Client: The target is a beta-hydroxyacyl-ACP dehydratase from Alistipes, possibly one domain of it: MKLLNDFFSIVHSEDTPDGCGYTLRLNADHAIFQAHFPGNPITPGVCIIQIVSELLELQTQQKPELRNIANVKFLNILSPQEHPEVQAEIRLAADENGNYKIKAALKSGDTLFAQLSIRYADDSES

The starting design is a 73-residue minibinder: QKLDIELSFDLRPKGTTKKELKARFEKALDKAVDEYAKRNGNLNGEEAKEEIYAFFFYDYENFDKFLKFLLNR

Modelled complex:
Amino acid sequence: MKLLNDFFSIVHSEDTPDGCGYTLRLNADHAIFQAHFPGNPITPGVCIIQIVSELLELQTQQKPELRNIANVKFLNILSPQEHPEVQAEIRLAADENGNYKIKAALKSGDTLFAQLSIRYADDSES
Amino acid sequence: QKLDIELSFDLRPKGTTKKELKARFEKALDKAVDEYAKRNGNLNGEEAKEEIYAFFFYDYENFDKFLKFLLNR
């Protein structure tokens, strides 16, 4: 884990029929936010993708390898100043080869920050 | 604080050299930059690239950070 319990923490989690829902708390004092950007913290796009990867690692108990990003949309700026907590909805399916197809959304109330459609390989891949 | 950034990366890292991954990564970002410039008609390619990279990366060490951070390479 690169970000979990450092850049963000899980406040609450619950199972759903096709995945998991999370309440995340962003660490506004993190060095990443100080660098990106001083006085105006903005969650970097790579960090959003990595958060989803780490939540998948928790859910599957496997270290996923990013295979491709079919599509990711960044719709609103996610700032820990305005949204110290964010909801992550993760839907996942494994294919016949043990790869994971993920659809994820980060949101707060009616504000949608990001939508992701990503494919990962599990650690059983040689 | 609305964004209009859409990215797509078809990197397929298994069996691919670091040099080939870098080329695919740069090509995918160039495409995303071009699409962003089209959607934001007042931006040239360099301005669009600057906005995409500034949002996406937190320290501007683009490829090596991408490899270590997202691909574990």

Where does it sit?

Consultant: Its strand pairs with the target's strand around Ile69 to Phe74, while two of its helices cover the target's His36, Gly45, Val46 and Ile49. Every structure and outcome here is a computed prediction, not a measurement.

Client: The first round is Asp10→His, where the binder's aspartate only grazes target Asn68. Does it strengthen or weaken the complex?

Consultant: It is predicted to do neither, so the starting design stays. Histidine rests against target Ile69, but binder Phe9 loses that contact, suggesting an even trade.

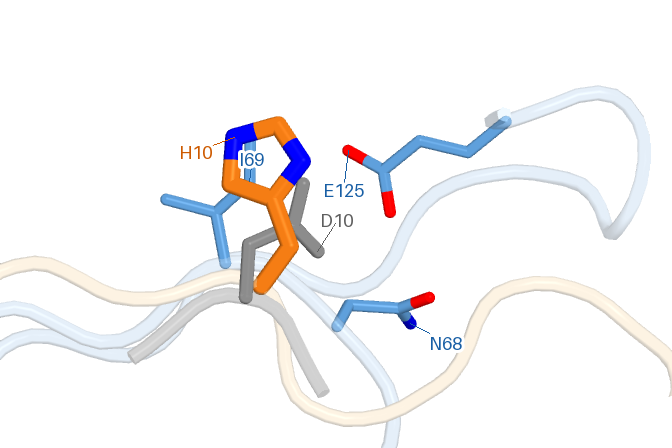
Asp10→His beside target Asn68 and Ile69, with the old side chain gray, the new one orange and target residues blue. Here and below, any dashes link polar atoms that lie close in one sampled model; only those that persist from model to model count as bonds in the text.

Client: Binder Leu70 lies against target Ile49 and Leu66. Does Leu70→Ser bring about stronger binding?

Consultant: No, predicted binding matches the start, and leucine stays. Serine only skims target Val46 and Gln50, so the lost hydrophobic contacts seem dispensable.

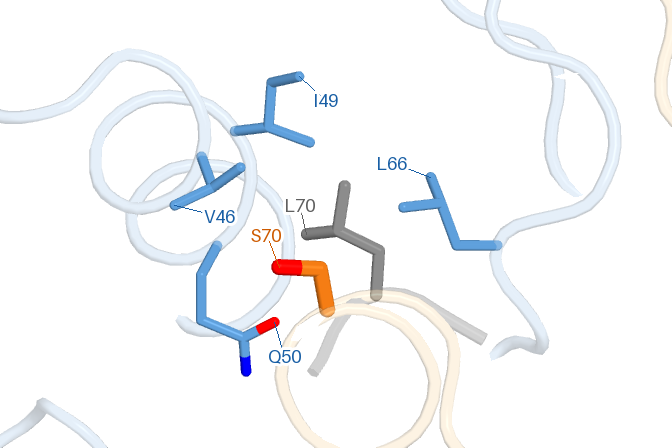
Leu70→Ser with target Val46, Ile49, Gln50 and Leu66.

Client: In the same helix, Phe69 touches target Lys2, Val46 and Gln50. Is the Phe69→Glu variant a stronger binder?

Consultant: No, it is modelled as equivalent and isn't kept. Glutamate meets target Met1 and hydrogen-bonds to its backbone, perhaps offsetting the missing ring.

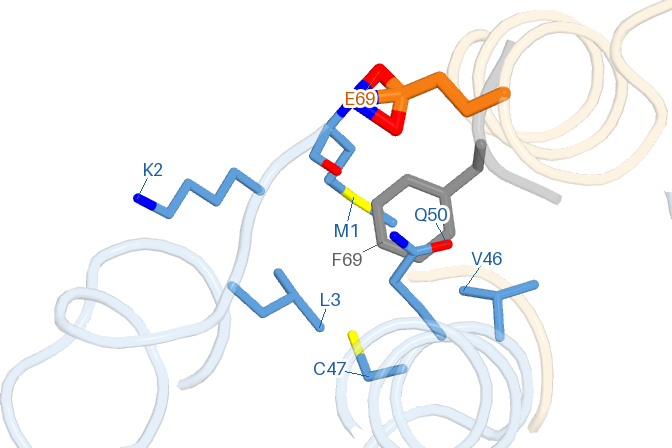
Phe69→Glu with target Met1, Lys2, Val46 and Gln50.

Client: Binder Leu3 nestles along target Phe74 to Ile77, bonding to Leu75's backbone, and Pro13 touches target Glu65 and Arg67. Does Leu3→Ser + Pro13→His hurt binding?

Consultant: Yes, it hurts predicted binding. Serine hardly reaches Phe74, histidine finds no steady partner, and binder Gln1 lets go of Ile77. The binder's N-terminus probably loosens, though either replacement could be responsible.

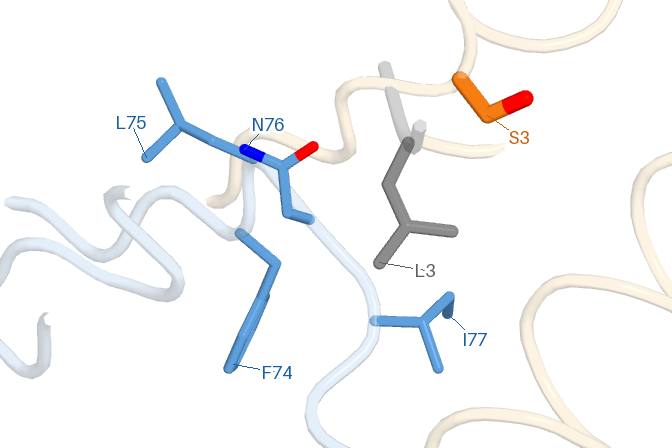
Leu3→Ser with target Phe74, Leu75, Asn76 and Ile77.

Client: Binder Phe9 contacts target Ile69, and Phe55 sits against target Ile42, Gly45 and Phe74. Is Phe9→Val + Phe55→Tyr a gain or a loss?

Consultant: A predicted gain, making this the best design so far. Valine keeps the packing and backbone bond with Ile69. Tyrosine keeps the old ring's contacts and adds a hydrogen bond from its backbone to target His36. That bond or valine's preference for strands may help, but their effects can't be separated.

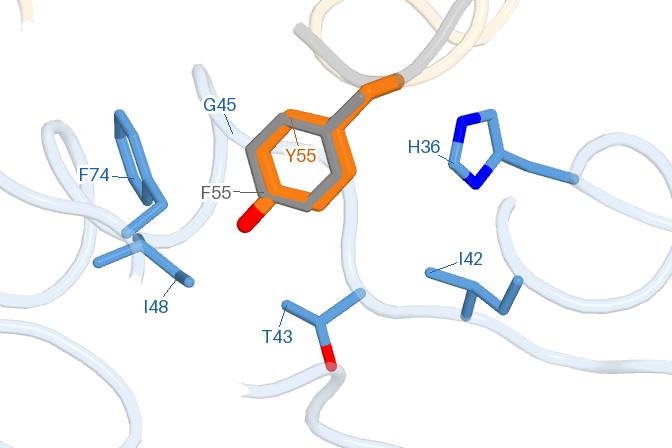
Phe55→Tyr with target His36, Ile42, Gly45 and Phe74.

Client: On that design, Lys2 brushes target Leu75 and Asn76, and Phe66 touches target Val46 and Ile49. Does Lys2→Asn + Phe66→Tyr strengthen or weaken the complex?

Consultant: It weakens the modelled complex, so the pair is dropped. Asparagine stays peripheral, and tyrosine keeps Val46 but loses Ile49. The contacts don't establish which replacement is costly.

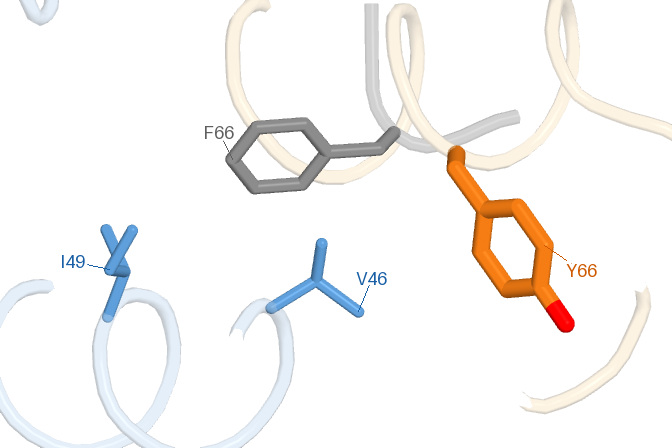
Phe66→Tyr with target Val46 and Ile49.

Client: In the binder's loops, Lys14 has no steady contact, while Tyr58 leans on target Ile32, His36, Pro44 and Cys47. Does Lys14→Pro + Tyr58→Gly bring about stronger binding?

Consultant: No, predicted binding weakens. Glycine only grazes target His36 and Phe37, and proline gains no partner. Lost packing or altered loop flexibility could be the cause.

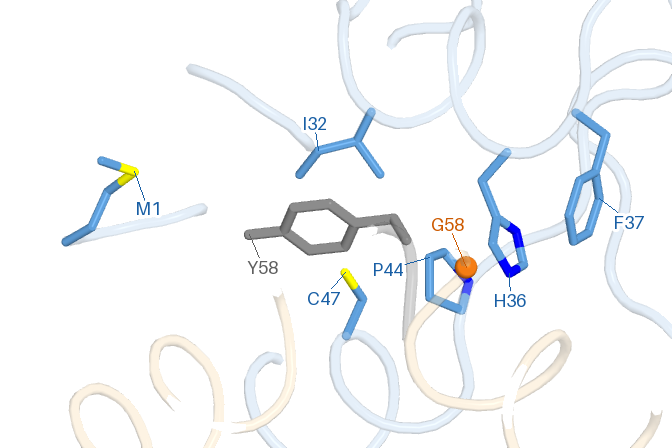
Tyr58→Gly with target Ile32, His36, Phe37, Pro44 and Cys47.

Client: Binder Phe57, in the second helix, rests on target Val46. Is the Phe57→His variant a stronger binder?

Consultant: No, it is predicted to be weaker. Histidine scarcely meets His36 and Val46, and binder Tyr58 loses target Pro44 and Cys47. A smaller, more polar ring probably suits this hydrophobic patch less well.

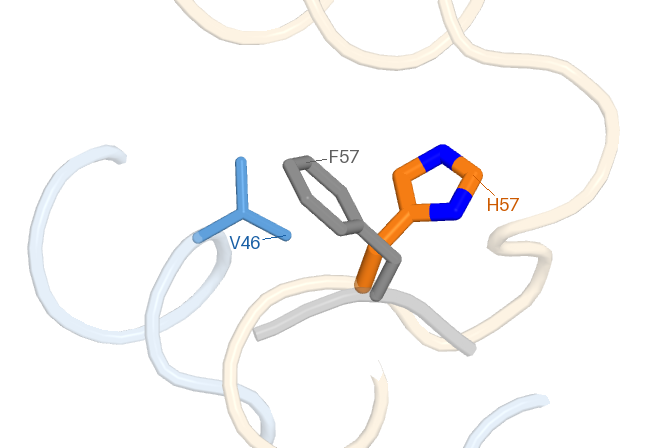
Phe57→His with target Val46.

Client: Binder Ser8 hydrogen-bonds to the backbone of target Ala70, and Phe25, in the first helix, brushes target Ile69. Does Ser8→Thr + Phe25→Val hurt binding?

Consultant: Yes, in the prediction it does. Threonine bonds to target Asn71 instead, and valine makes no lasting contact. The shifted bond may matter, or shrinking Phe25 may unsettle the binder's own fold.

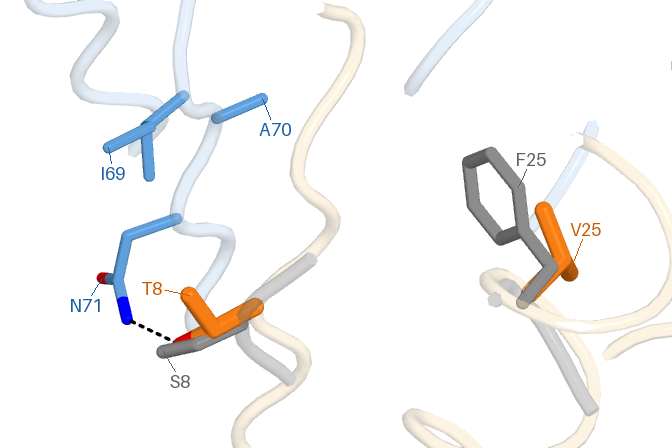
Ser8→Thr + Phe25→Val with target Ile69, Ala70 and Asn71.

Client: Binder Phe57 touches target Val46, and the terminal Arg73 forms a salt bridge with target Glu57. Is Phe57→Trp + Arg73→His a gain or a loss?

Consultant: Seemingly a wash for predicted binding, so neither is kept. Tryptophan spreads over target Ile32, Ala35, His36 and Pro44, but binder Tyr58 gives up Ile32 and His36, and the salt bridge disappears. The gains and losses may cancel.

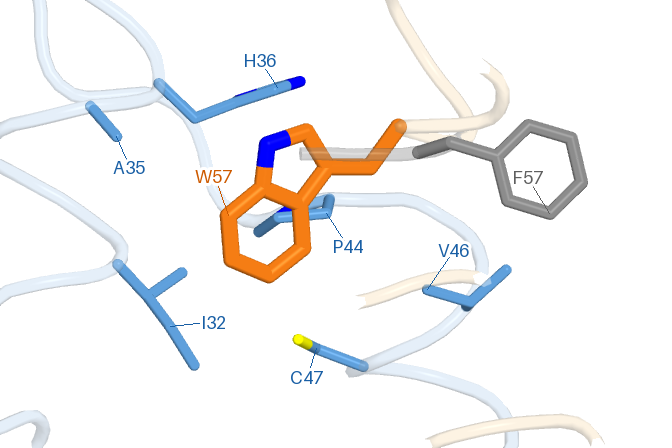
Phe57→Trp with target Ile32, Ala35, His36, Pro44 and Val46.

Client: Binder Leu3 still lies along target Phe74 to Ile77, while Leu11 touches target Leu66 and bonds to Arg67's backbone. Does Leu3→Tyr + Leu11→Val strengthen or weaken the complex?

Consultant: It is expected to weaken it. Valine adds target Asn68 and Ile69, but tyrosine loses leucine's close fit and backbone bond to Leu75. Together with the serine result, this suggests position 3 prefers leucine's shape, though neither replacement comes alone.

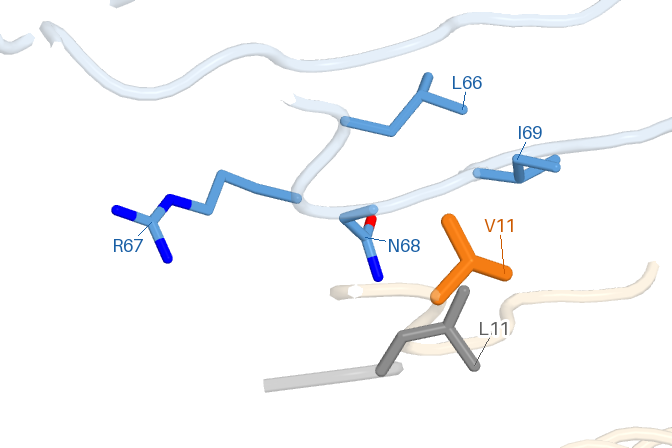
Leu11→Val, with the old binder laid onto the new pose, beside target Leu66, Arg67, Asn68 and Ile69.

Client: Binder Ala54 bonds through its backbone to target His36, and Phe69 now touches target Gln50 and Ser53. Does Ala54→Gly + Phe69→Ile bring about stronger binding?

Consultant: No, computed binding weakens. Glycine keeps the bond, and isoleucine touches target Met1 and Gln50. The contacts explain little, though glycine may destabilize its helix.

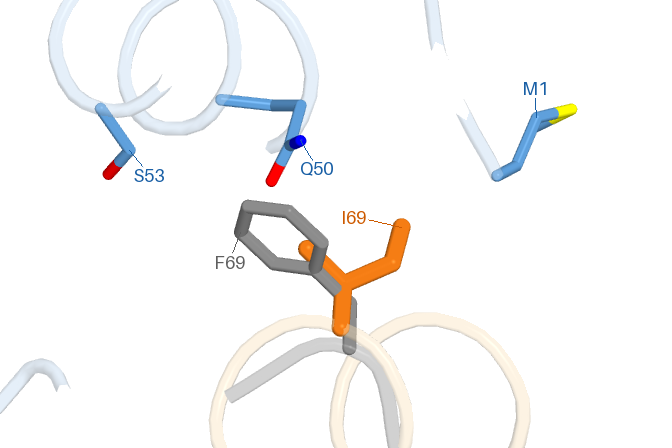
Phe69→Ile with target Met1, Gln50 and Ser53.

Client: Binder Phe56 fits against target Gly45, Val46 and Phe74, and Phe66 against Val46 and Ile49. Is the Phe56→Leu + Phe66→Tyr variant a stronger binder?

Consultant: Yes, it is predicted to be stronger and becomes the best design so far. Leucine packs against Gly45 and Phe74 and preserves the backbone bonds to Gly45 and Val46, while tyrosine touches Val46. Since Phe66→Tyr also appears in a losing pair, a better fit by leucine is plausible, but no variant isolates it.

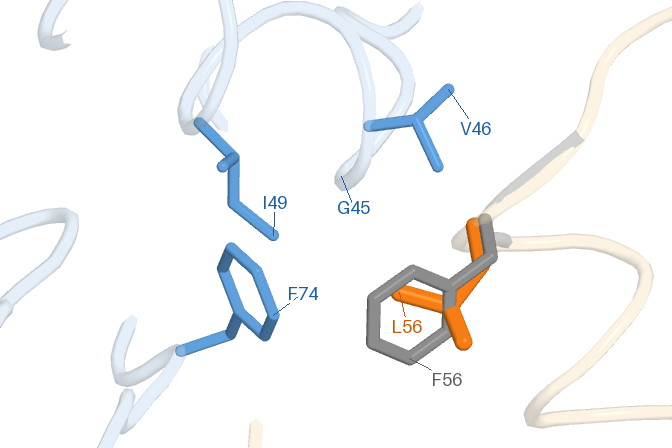
Phe56→Leu with target Gly45, Val46, Ile49 and Phe74.

Client: In that design, Glu6 touches target Asn71 and Lys73, hydrogen-bonding to Asn71. Binder Asn72 touches target Lys63 and bonds to Pro64's backbone. Does Glu6→Asp + Asn72→Thr hurt binding?

Consultant: Yes, predicted binding suffers badly. Aspartate keeps the bond and the Lys73 contact but no longer packs against Asn71, and threonine loses hold of the target. Shorter reach at position 6, a released helix end, or both may explain it.

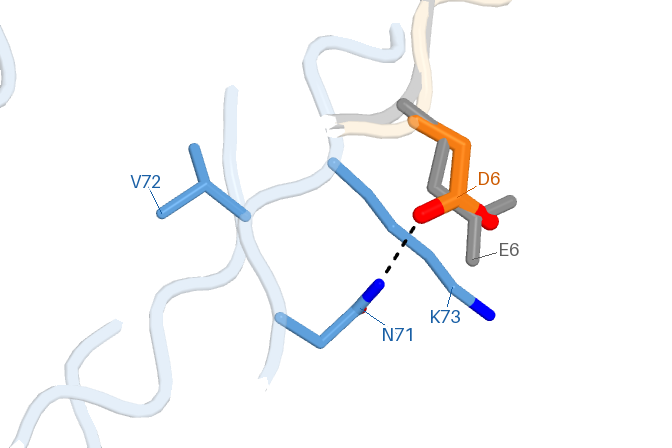
Glu6→Asp with target Asn71, Val72 and Lys73.

Client: With binder Glu6 back against Asn71 and Lys73, and Leu71 touching target Glu65, is Glu6→Met + Leu71→Asn a gain or a loss?

Consultant: A large predicted loss. Methionine touches Lys73 but lacks the Asn71 bond, and the new asparagine has no stable partner. Glutamate's length and polarity may both matter, although both rounds replacing it also remove contacts at the third helix's end.

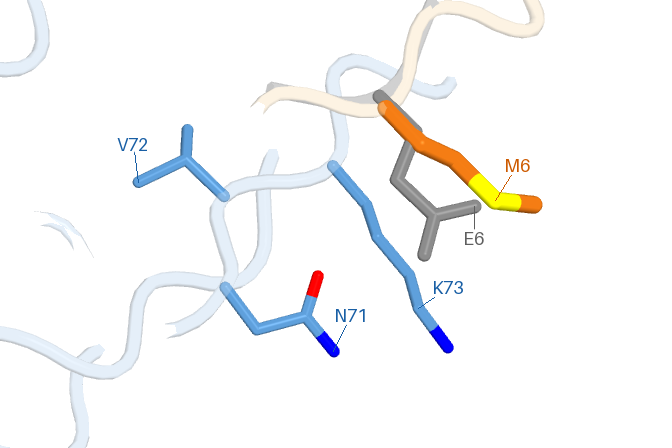
Glu6→Met with target Asn71, Val72 and Lys73.

Client: Binder Tyr58 now covers target Ile32, His36, Pro44, Val46 and Cys47. Does Tyr58→Gly alone strengthen or weaken the complex?

Consultant: It strengthens the predicted complex and is kept. Glycine merely brushes His36, and binder Leu56 loses its backbone bond to Gly45, so the contacts don't explain the gain. Glycine may let the loop turn more easily. Its earlier loss could reflect the accompanying Lys14→Pro or the different residues then at binder positions 56 and 66.

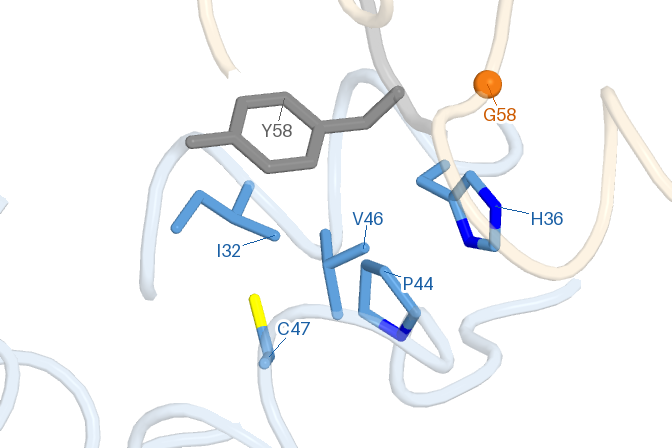
Tyr58→Gly with target Ile32, His36, Pro44, Val46 and Cys47.

Client: Which design is best overall?

Consultant: The one carrying Phe9→Val + Phe55→Tyr + Phe56→Leu + Tyr58→Gly + Phe66→Tyr. It is predicted to bind far better than the start, with a confidently modelled interface.

Its sequence is: QKLDIELSVDLRPKGTTKKELKARFEKALDKAVDEYAKRNGNLNGEEAKEEIYAYLFGDYENFDKYLKFLLNR

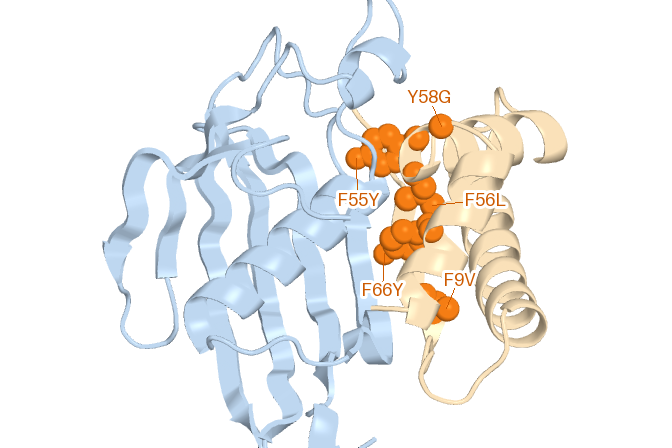
The whole final complex, with the target pale blue, the binder pale orange and side chains that differ from the start as orange spheres.

Client: What does this target want from a binder?

Consultant: The predictions favor an extended segment making backbone hydrogen bonds along target Arg67 to Ile77. On the binder, that means leucine at 3, glutamate at 6 reaching target Asn71 and Lys73, serine at 8 and a compact valine at 9. Around target Gly45, Val46 and Phe74, they favor a helix with alanine at 54, tyrosine at 55, leucine at 56 and a hydrophobic ring at 57. In that setting, with tyrosine at 66, glycine is preferred at 58.

Binder positions 10, 69 and 70 each tolerate a polar replacement. The predictions argue against histidine at 57 and, less certainly because the evidence comes from pairs, against serine or tyrosine at 3, glycine at 54, shortening Glu6 or making it nonpolar, and giving up Leu71 or Asn72.